Substitutions in a minibinder against a peptidase M15A domain

The target was a peptidase M15A C-terminal domain-containing protein from an Alphaproteobacteria bacterium: MKKTNNRISEHFNLWELTRSAIALRHGIPNIPAAREIERLTQLAKYILEPVRQNFAIPFSPSSGFRGPEVNRLAGSNPTSQHILGQAADFEIPTIANRTLADWIKDNLNFDQLILEFHQQDDPKSGWVHCSYRTHNNRKNCLIFDGRNYKEF

The starting design was a 93-residue minibinder: QYEKLKKQIEELKERFEKLVEIIEDKTLKEALIQVAEQYIEMLEAALEDLEDGGDDDPHPFRKWTPKQVERHAAALKEFFDETLESYQEEKKQ

Folding the sequences together gives this model.
């Protein structure tokens, strides 16, 4: 896929925050409306860019905006913040997901921060899910180990 | 169904160009361009595959059926309409 120079923020463009292999394979659109684009811009500004600056390693989210149909096909909860353009799933090459999550917890204002499918005896396991809201960020920090959620 | 899809894609290109001229908001214009250029490229490649009747050139979105291509074209048109509506609402304050 050819990248354009149109950026939603310094290091992230709209395509990488809205691309979906599920959407392409199933032939369904995954196009955000203007409101979701605005929320993705806020997510990039207040979450993704500070992370990118701190760790100084390029990365691209594995998932950002998921329209309702794409979200359903992904097997995700219909109340997912990915539907609203408020969340991204990501990892940074060479950085343990626990280290990434701990830094976000200690340094940023976020809504939800979840270590998804994370095993505490394997700090690199799973991935990081982080969401951002313009107002009323909850700063919830959770680990999902495949069976149970717990706070961290 | 090819000729209908070809006309739809041409109309989308014309609408895109007009919106780029109308919308002054830099952030909204950049978002419009990113979505439009990407989807128009995908639609044109998918249409080429329908014309060639099963060409051996495998692109992921070239497996789309005519209905899937039409669905994407309609979604892009709706995105253009919603973008214009959002812009006009902001101008009203």
């Amino acid at each position: 896929m050819k990248k354009t120079n149109n950026r939603i923020s310094e290091h992230f463009n709209l395509w990488e925050l809205t691309r979906s292999a599920i959407a392409l394979r199933h032939g369904i659109p995954n196009i955000p409306a203007a409101r979701e684009i605005e929320r993705l811009t806020q997510l990039a500004k207040y979450i993704l860019e500070p992370v990118r600056q701190n760790f100084a390693i390029p990365f691209s989210p594995s998932s950002g905006f998921r329209g309702p149909e794409v979200n359903r096909l992904a097997g995700s909860n219909p109340t997912s913040q990915h539907i609203l353009g408020q969340a991204a799933d990501f990892e940074i090459p060479t950085i343990a997901n626990r280290t990434l999550a701990d830094w976000i917890k200690d340094n940023l204002n976020f809504d939800q921060l979840i270590l998804e499918f994370h095993q505490q005896d394997d700090p690199k396991s799973g991935w990081v899910h982080c969401s951002y809201r313009t107002h009323n960020n909850r700063k919830n920090c959770l680990i999902f180990d495949g069976r149970n959620y717990k706070e961290f | 169904q090819y000729e209908k899809l070809k006309k739809q894609i041409e109309e989308l290109k014309e609408r895109f160009e007009k919106l780029v001229e109308i919308i002054e908001d830099k952030t909204l214009k950049e978002a419009l361009i990113q979505v439009a250029e990407q989807y128009i490229e995908m639609l044109e490649a998918a249409l080429e595959d329908l014309e060639d009747g099963g060409d051996d050139d495998p692109h992921p979105f070239r497996k789309w059926t005519p209905k899937q291509v039409e669905r994407h074209a309609a979604a892009l048109k709706e995105f253009f309409d919603e973008t214009l509506e959002s812009y006009q609402e902001e101008k009203k304050q």

The site centred on a target loop running from Gly27 to Ala33, with nearby helices contributing Leu14, Trp15, Leu24 and Ile37. The binder faced it with helices 2 and 3 and the loop between them. All structures, and all gains, losses and neutral effects reported here, were computed rather than measured. Each step was compared with the parent, the best design up to that point.

Step 1. Q38L, P60E and K92A were made together. Gln38, in the binder's helix 2, had packed against target Trp15, while Pro60 in the loop and Lys92 in helix 3 had no lasting contact. Predicted affinity was higher, and this design became the parent. Leu38 reached both Leu14 and Trp15 of the target, and Glu60 and Ala92 found no steady partner. Binder Ala31 gained target Ala34, while binder Gln34 lost Leu14. Leucine plausibly suited this hydrophobic patch better than a polar amide, though its effect was not isolated.

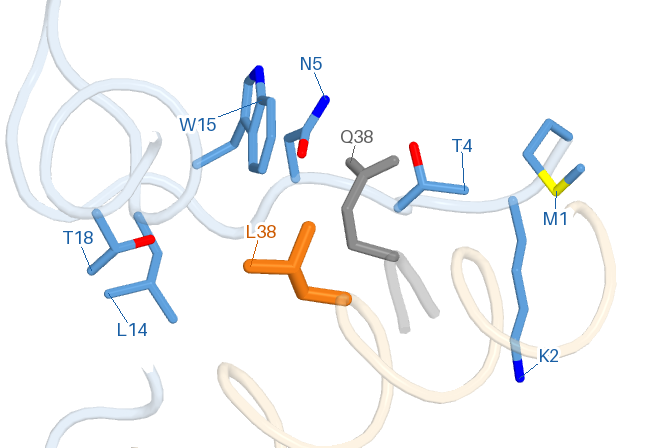
Q38L near target Leu14, Trp15 and Thr18, with the old side chain gray, the new one orange and target residues blue. Here and below, any dashes link polar atoms that lie close in one sampled model; a bond that most other predictions lack is treated as absent in the text.

Step 2. F61W and W64T altered the binder's loop. Phe61 had grazed target Leu24, and Trp64 had hydrogen-bonded to the Leu24 backbone and packed on Gly27. The variant was predicted to bind far more weakly and was dropped. It could not be placed reliably on the target, so either added bulk at 61 or the small polar residue at 64 could have been responsible.

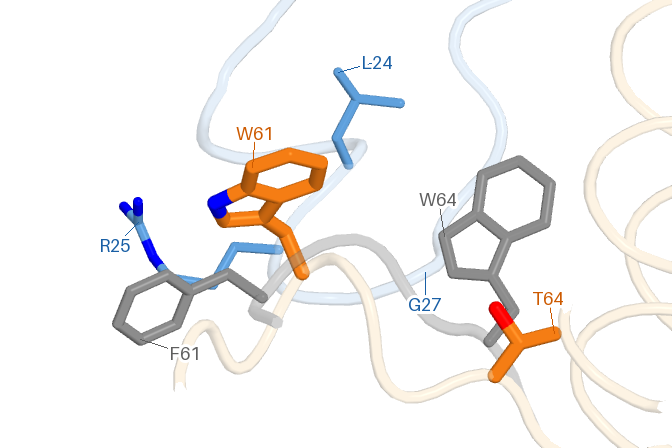
F61W and W64T laid onto the parent's pose, near target Leu24, Arg25 and Gly27.

Step 3. F61W was combined with R71E and A75G in helix 3. Phe61 had lightly touched target Leu24, Arg71 had packed on Ile28 and Pro29 and formed a salt bridge with Glu69, and Ala75 had rested on Pro29. The set was predicted to be severely damaging, and the parent stayed. No dependable pose emerged. Glutamate would have faced a like charge on the target, and glycine tends to destabilize helices.

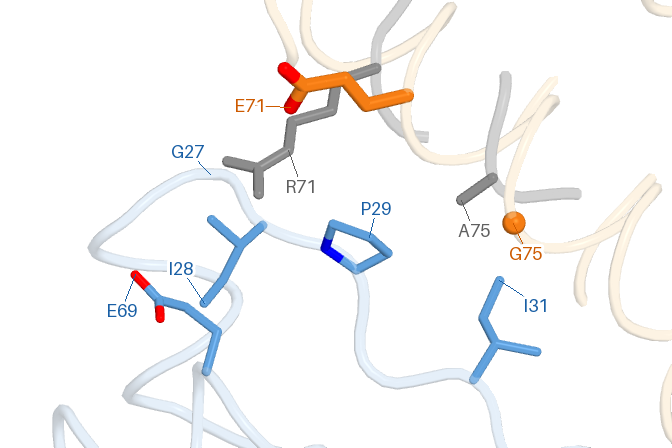
R71E and A75G near target Ile28, Pro29 and Glu69.

Step 4. T27K in helix 2 accompanied R71N and H72W. Thr27 had brushed target Glu38, and Arg71 had contacted Ile28, Pro29 and Glu69. His72 had lain against target Gly27, Ile28 and Pro29, hydrogen-bonding to the Ile28 backbone. This design was expected to be a much weaker binder and was set aside. Its placement was uncertain, but asparagine could not have kept the salt bridge, and tryptophan may have fitted the histidine's space poorly.

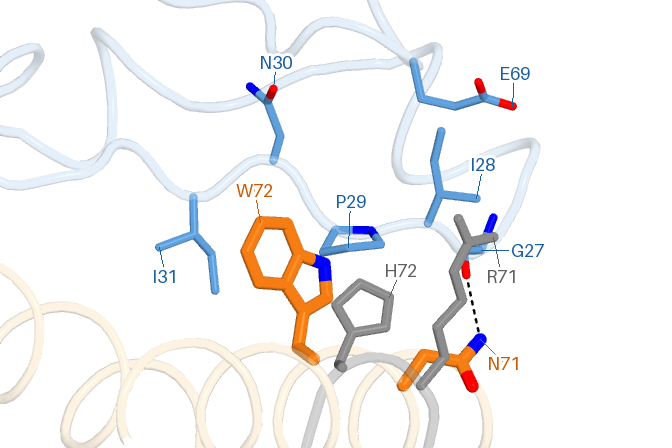
H72W and R71N near target Gly27, Ile28, Pro29 and Glu69.

Step 5. W64L and H72Y replaced two binder residues that had hydrogen-bonded to the target backbone, Trp64 at Leu24 and His72 at Ile28. Predicted affinity was far lower, leaving the parent unchanged. No clear binding arrangement was found. Leucine has no side-chain hydrogen-bonding group, and tyrosine holds its hydroxyl well beyond histidine's ring nitrogens, so either change might have mattered.

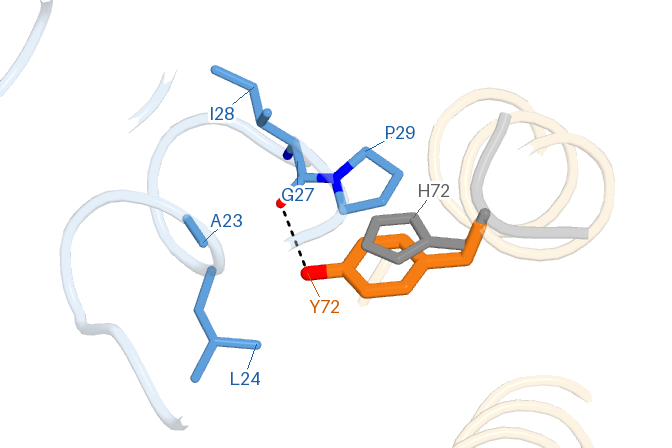
H72Y near target Gly27, Ile28 and Pro29.

Step 6. E30N in helix 2 and V69L in helix 3 changed residues that had no steady target contact. The pair was predicted to improve binding and was carried forward. Neither new residue engaged the target, although binder Trp64 regained packing on target Leu24. The contacts did not clearly explain the gain, which may have been indirect.

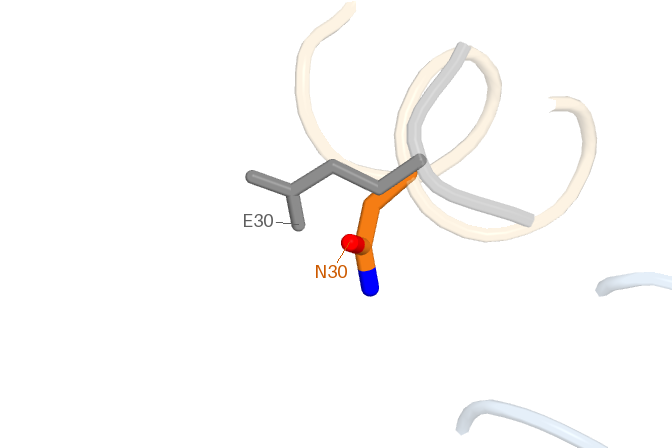
E30N, with no target residue close enough to be drawn.

Step 7. W64L was tried with K18S in helix 1 and S86T in helix 3. Trp64 had packed on target Leu24 and Gly27 and bonded to the Leu24 backbone, whereas Lys18 and Ser86 had no regular partners. The variant was predicted to bind more tightly and became the parent. Leu64 only skimmed Leu24 and Gly27, the other new residues made no lasting contact, and binder Gln68 lost its hydrogen bond to the target His26 backbone. These changes did not account for the gain. Tryptophan was evidently dispensable here, however, which cast suspicion on H72Y in step 5.

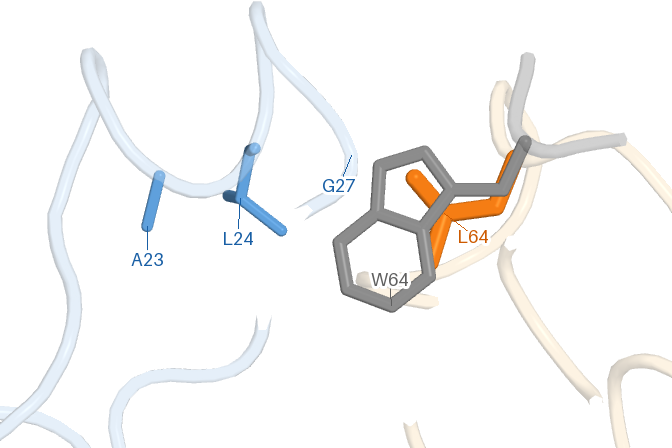
W64L near target Ala23, Leu24 and Gly27.

Step 8. A31L, E60D and Q68K came next. In this parent, Ala31 in helix 2 had packed on target Ala34 and Ile37, Glu60 had come to pack on and hydrogen-bond to Trp15, and Gln68 in helix 3 had touched Gly27. The substitutions were predicted to impair binding greatly and were not kept. With no trustworthy pose, crowding at 31, a shortened reach at 60 and new charge at 68 all remained possible causes.

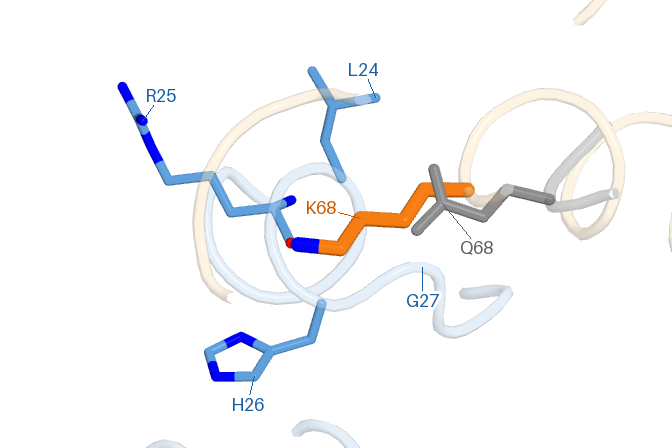
Q68K near target Leu24, Arg25, His26 and Gly27.

Step 9. I33H, V35F and Y39W all fell in helix 2. Ile33 had grazed target Asn6, and Val35 had lightly touched Leu14, Ile31, Pro32 and Ile37. Tyr39 had packed on target Ile31 and hydrogen-bonded to the Asn30 backbone. A much weaker binder was expected, so the parent stood. The model settled on no convincing pose. Phenylalanine may have overfilled the space around Val35, and tryptophan lacked tyrosine's hydroxyl.

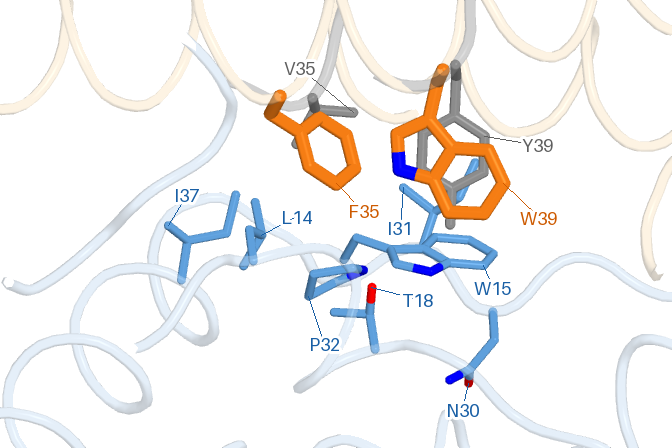
V35F and Y39W near target Leu14, Asn30, Ile31, Pro32 and Ile37.

Step 10. E60P, F61E and H72N replaced the residues that had held target Trp15, Leu24 and the Gly27 to Pro29 stretch, respectively. Predicted affinity was much lower, and the variant was discarded. Pro60 had no steady partner, and Glu61 scarcely reached Leu24. Asn72 still touched Pro29 but bonded to the backbone of Gly27 instead of Ile28. Binder Gln68 recovered its bond to His26, while binder Met42 and Phe79 lost their packing on target Trp15 and Pro32. The thinner packing probably outweighed the new hydrogen bonds.

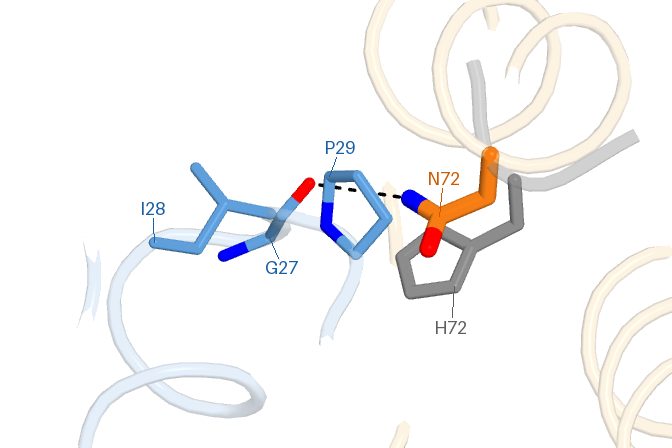
H72N near target Gly27, Ile28 and Pro29.

Step 11. V35I, E37M and Q68R were introduced. Val35 had sat loosely among the target's hydrophobic residues, Glu37 in helix 2 had brushed target Asn6, and Gln68 had packed on Gly27. The trio was predicted to be highly damaging and was not retained. The bound position was unresolved. As in step 8, position 68 had gained a positive charge, though even isoleucine's extra carbon at 35 might have interfered.

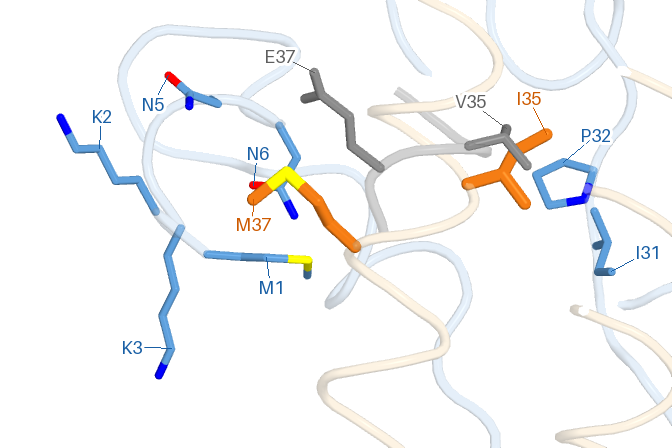
V35I and E37M near target Asn6, Ile31 and Pro32.

Step 12. V35D and E60R put charged residues in place of Val35, which had skimmed target Leu14, Ile31, Pro32 and Ile37, and Glu60, the partner of Trp15. The design was predicted to bind much more weakly, and the parent remained. No reliable complex was obtained. Burying aspartate among nonpolar side chains is usually costly, and arginine could not have accepted a hydrogen bond from tryptophan.

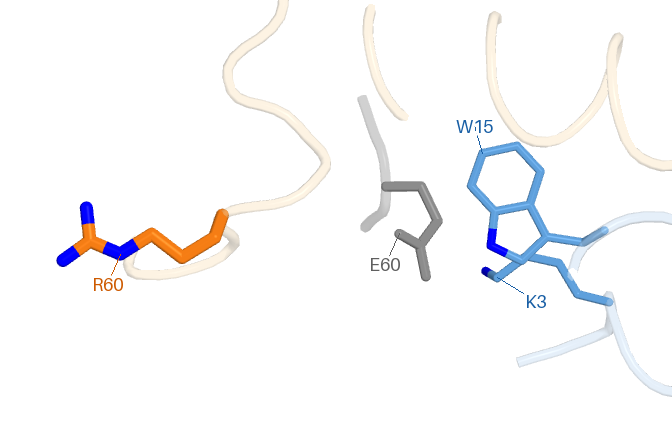
E60R laid onto the parent's pose, near target Lys3 and Trp15.

Step 13. V35I was joined by R71K and H72F. Val35 had made light hydrophobic contacts, Arg71 and His72 had covered target Ile28 and Pro29, and Arg71 had paired with Glu69. These substitutions were predicted to impair binding severely and were dropped. No pose was credible. Lysine kept the charge but not arginine's flat guanidinium group, and phenylalanine kept a ring but could not hydrogen-bond to the backbone.

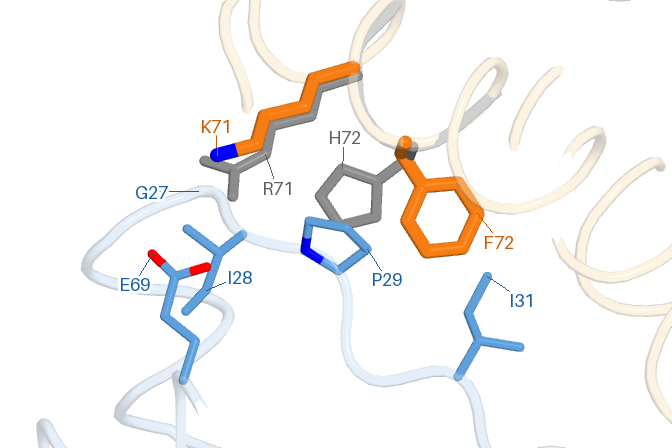
H72F and R71K laid onto the parent's pose, near target Ile28, Pro29 and Glu69.

Step 14. V35L, Y39F and A75Y spanned helices 2 and 3. Val35 and Tyr39 had both touched target Ile31, Tyr39 had also bonded to the Asn30 backbone, and Ala75 had met Pro29. Predicted affinity fell sharply, so nothing was carried forward. The binder's placement was doubtful. Phenylalanine removed the hydrogen-bonding hydroxyl, and the other two side chains may have been shaped wrongly for their spaces.

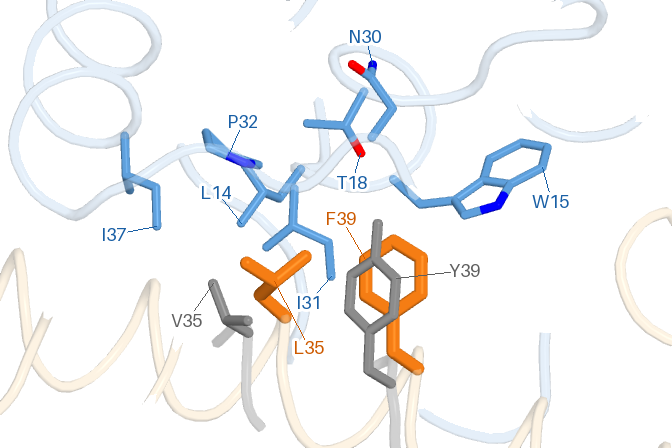
V35L and Y39F near target Leu14, Asn30, Ile31 and Pro32.

Step 15. L28V in helix 2 came with H72Q and L76M in helix 3. Leu28 and Leu76 had grazed target Ala34 and Ile31, respectively, and His72 had packed on and bonded to the target loop. The result was expected to be a far weaker binder, and the parent was kept. It yielded no firm pose. Glutamine can donate a hydrogen bond, so histidine's ring shape may have mattered too, although the leucine changes could have disturbed the binder's own packing.

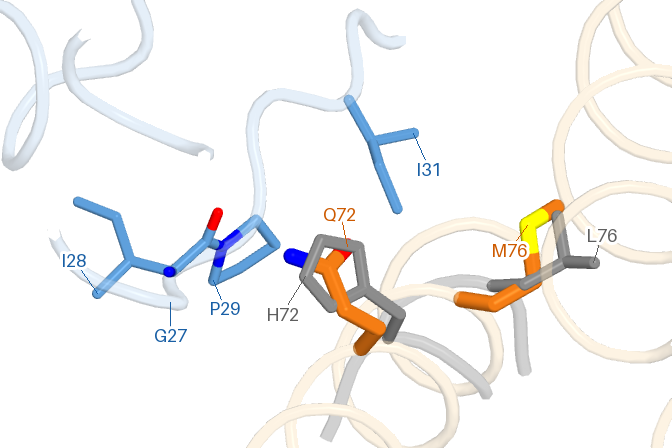
H72Q and L76M near target Gly27, Ile28, Pro29 and Ile31.

Step 16. Q34E, Y39N and A75S were combined. Gln34 had hydrogen-bonded through its own backbone to target Asn6 and had also bonded to the Arg7 backbone. Tyr39 had engaged target Asn30 and Ile31, and Ala75 had touched Pro29. The combination was predicted to be very damaging and was rejected. No bound arrangement was well supported. Glutamate lacked glutamine's amide donor, asparagine lacked tyrosine's reach, and serine set a polar group against proline.

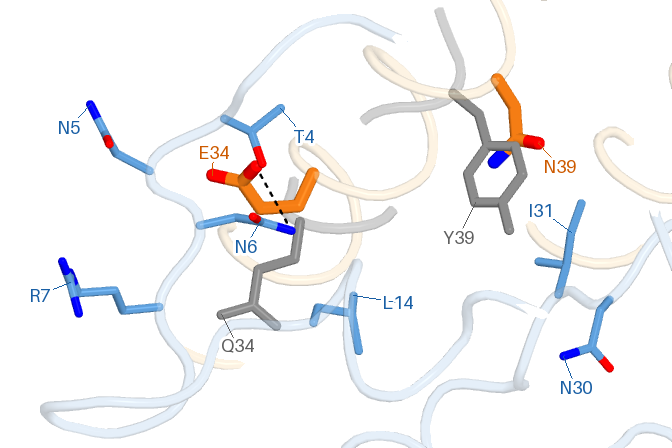
Q34E and Y39N near target Asn6, Arg7, Asn30 and Ile31.

Step 17. A31K, F61Y and R71I were made. Ala31 had packed on target Ala34 and Ile37, Phe61 on Leu24, and Arg71 on Ile28 and Pro29 while pairing with Glu69. The variant was predicted to bind far more weakly, and the parent held. Its pose could not be established. Isoleucine ruled out the salt bridge, lysine may have been too large for alanine's space, and tyrosine added polarity beside a leucine.

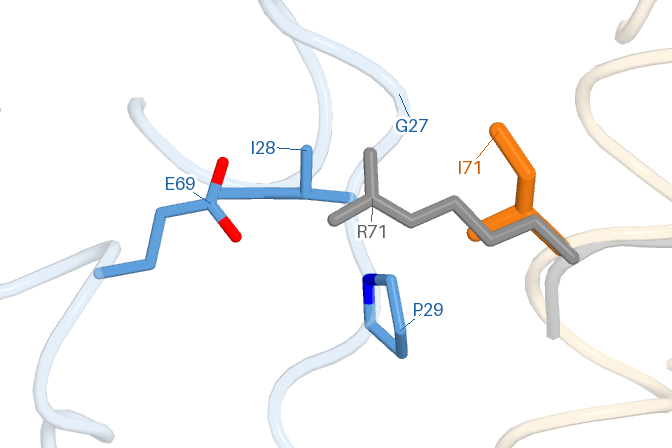
R71I laid onto the parent's pose, near target Ile28, Pro29 and Glu69.

The best design overall came from step 7 and carried K18S, E30N, Q38L, P60E, W64L, V69L, S86T and K92A. Its interface was modelled with confidence, and its predicted affinity was far higher than that of the starting design.

Its sequence was: QYEKLKKQIEELKERFESLVEIIEDKTLKNALIQVAELYIEMLEAALEDLEDGGDDDPHEFRKLTPKQLERHAAALKEFFDETLETYQEEKAQ

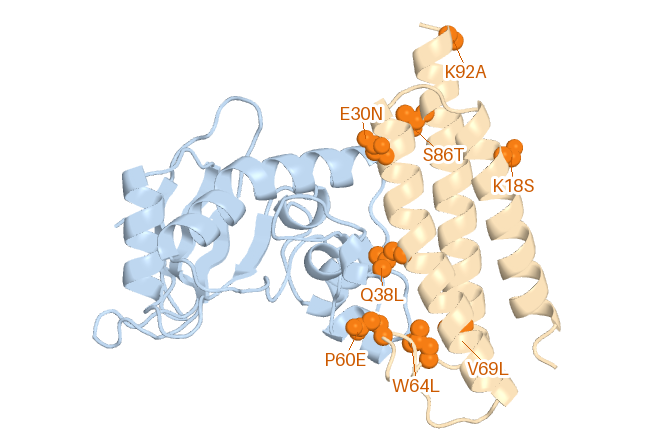
The final complex, with the target pale blue, the binder pale orange and side chains that differ from the start as orange spheres.

The predictions favored a binder that fitted closely over the target's exposed loop. His72 and Tyr39 each combined ring packing with a backbone hydrogen bond, to target Ile28 and Asn30 respectively. Arg71 supplied a long, positive side chain that lay over target Ile28 and Pro29 and reached Glu69. Alanine suited binder positions 31 and 75, as did valine at 35, while Phe79 covered target Ile31 to Ala33.

Around that centre, the predictions favored nonpolar Leu38 and Met42 against target Trp15, with Glu60 as its hydrogen-bond partner. They also favored Phe61 against target Leu24 and neutral glutamines at 34 and 68, near target Arg7 and Gly27. Position 64 did not need tryptophan.

The changes to avoid, by these predictions, were replacing His72, Arg71 or Tyr39, even with similar residues, adding bulk or polarity at 31, 35, 61 or 75, and placing positive charge at 60 or 68. Because substitutions always came in groups, these preferences were inferred from recurring patterns, and none was established for a single position alone.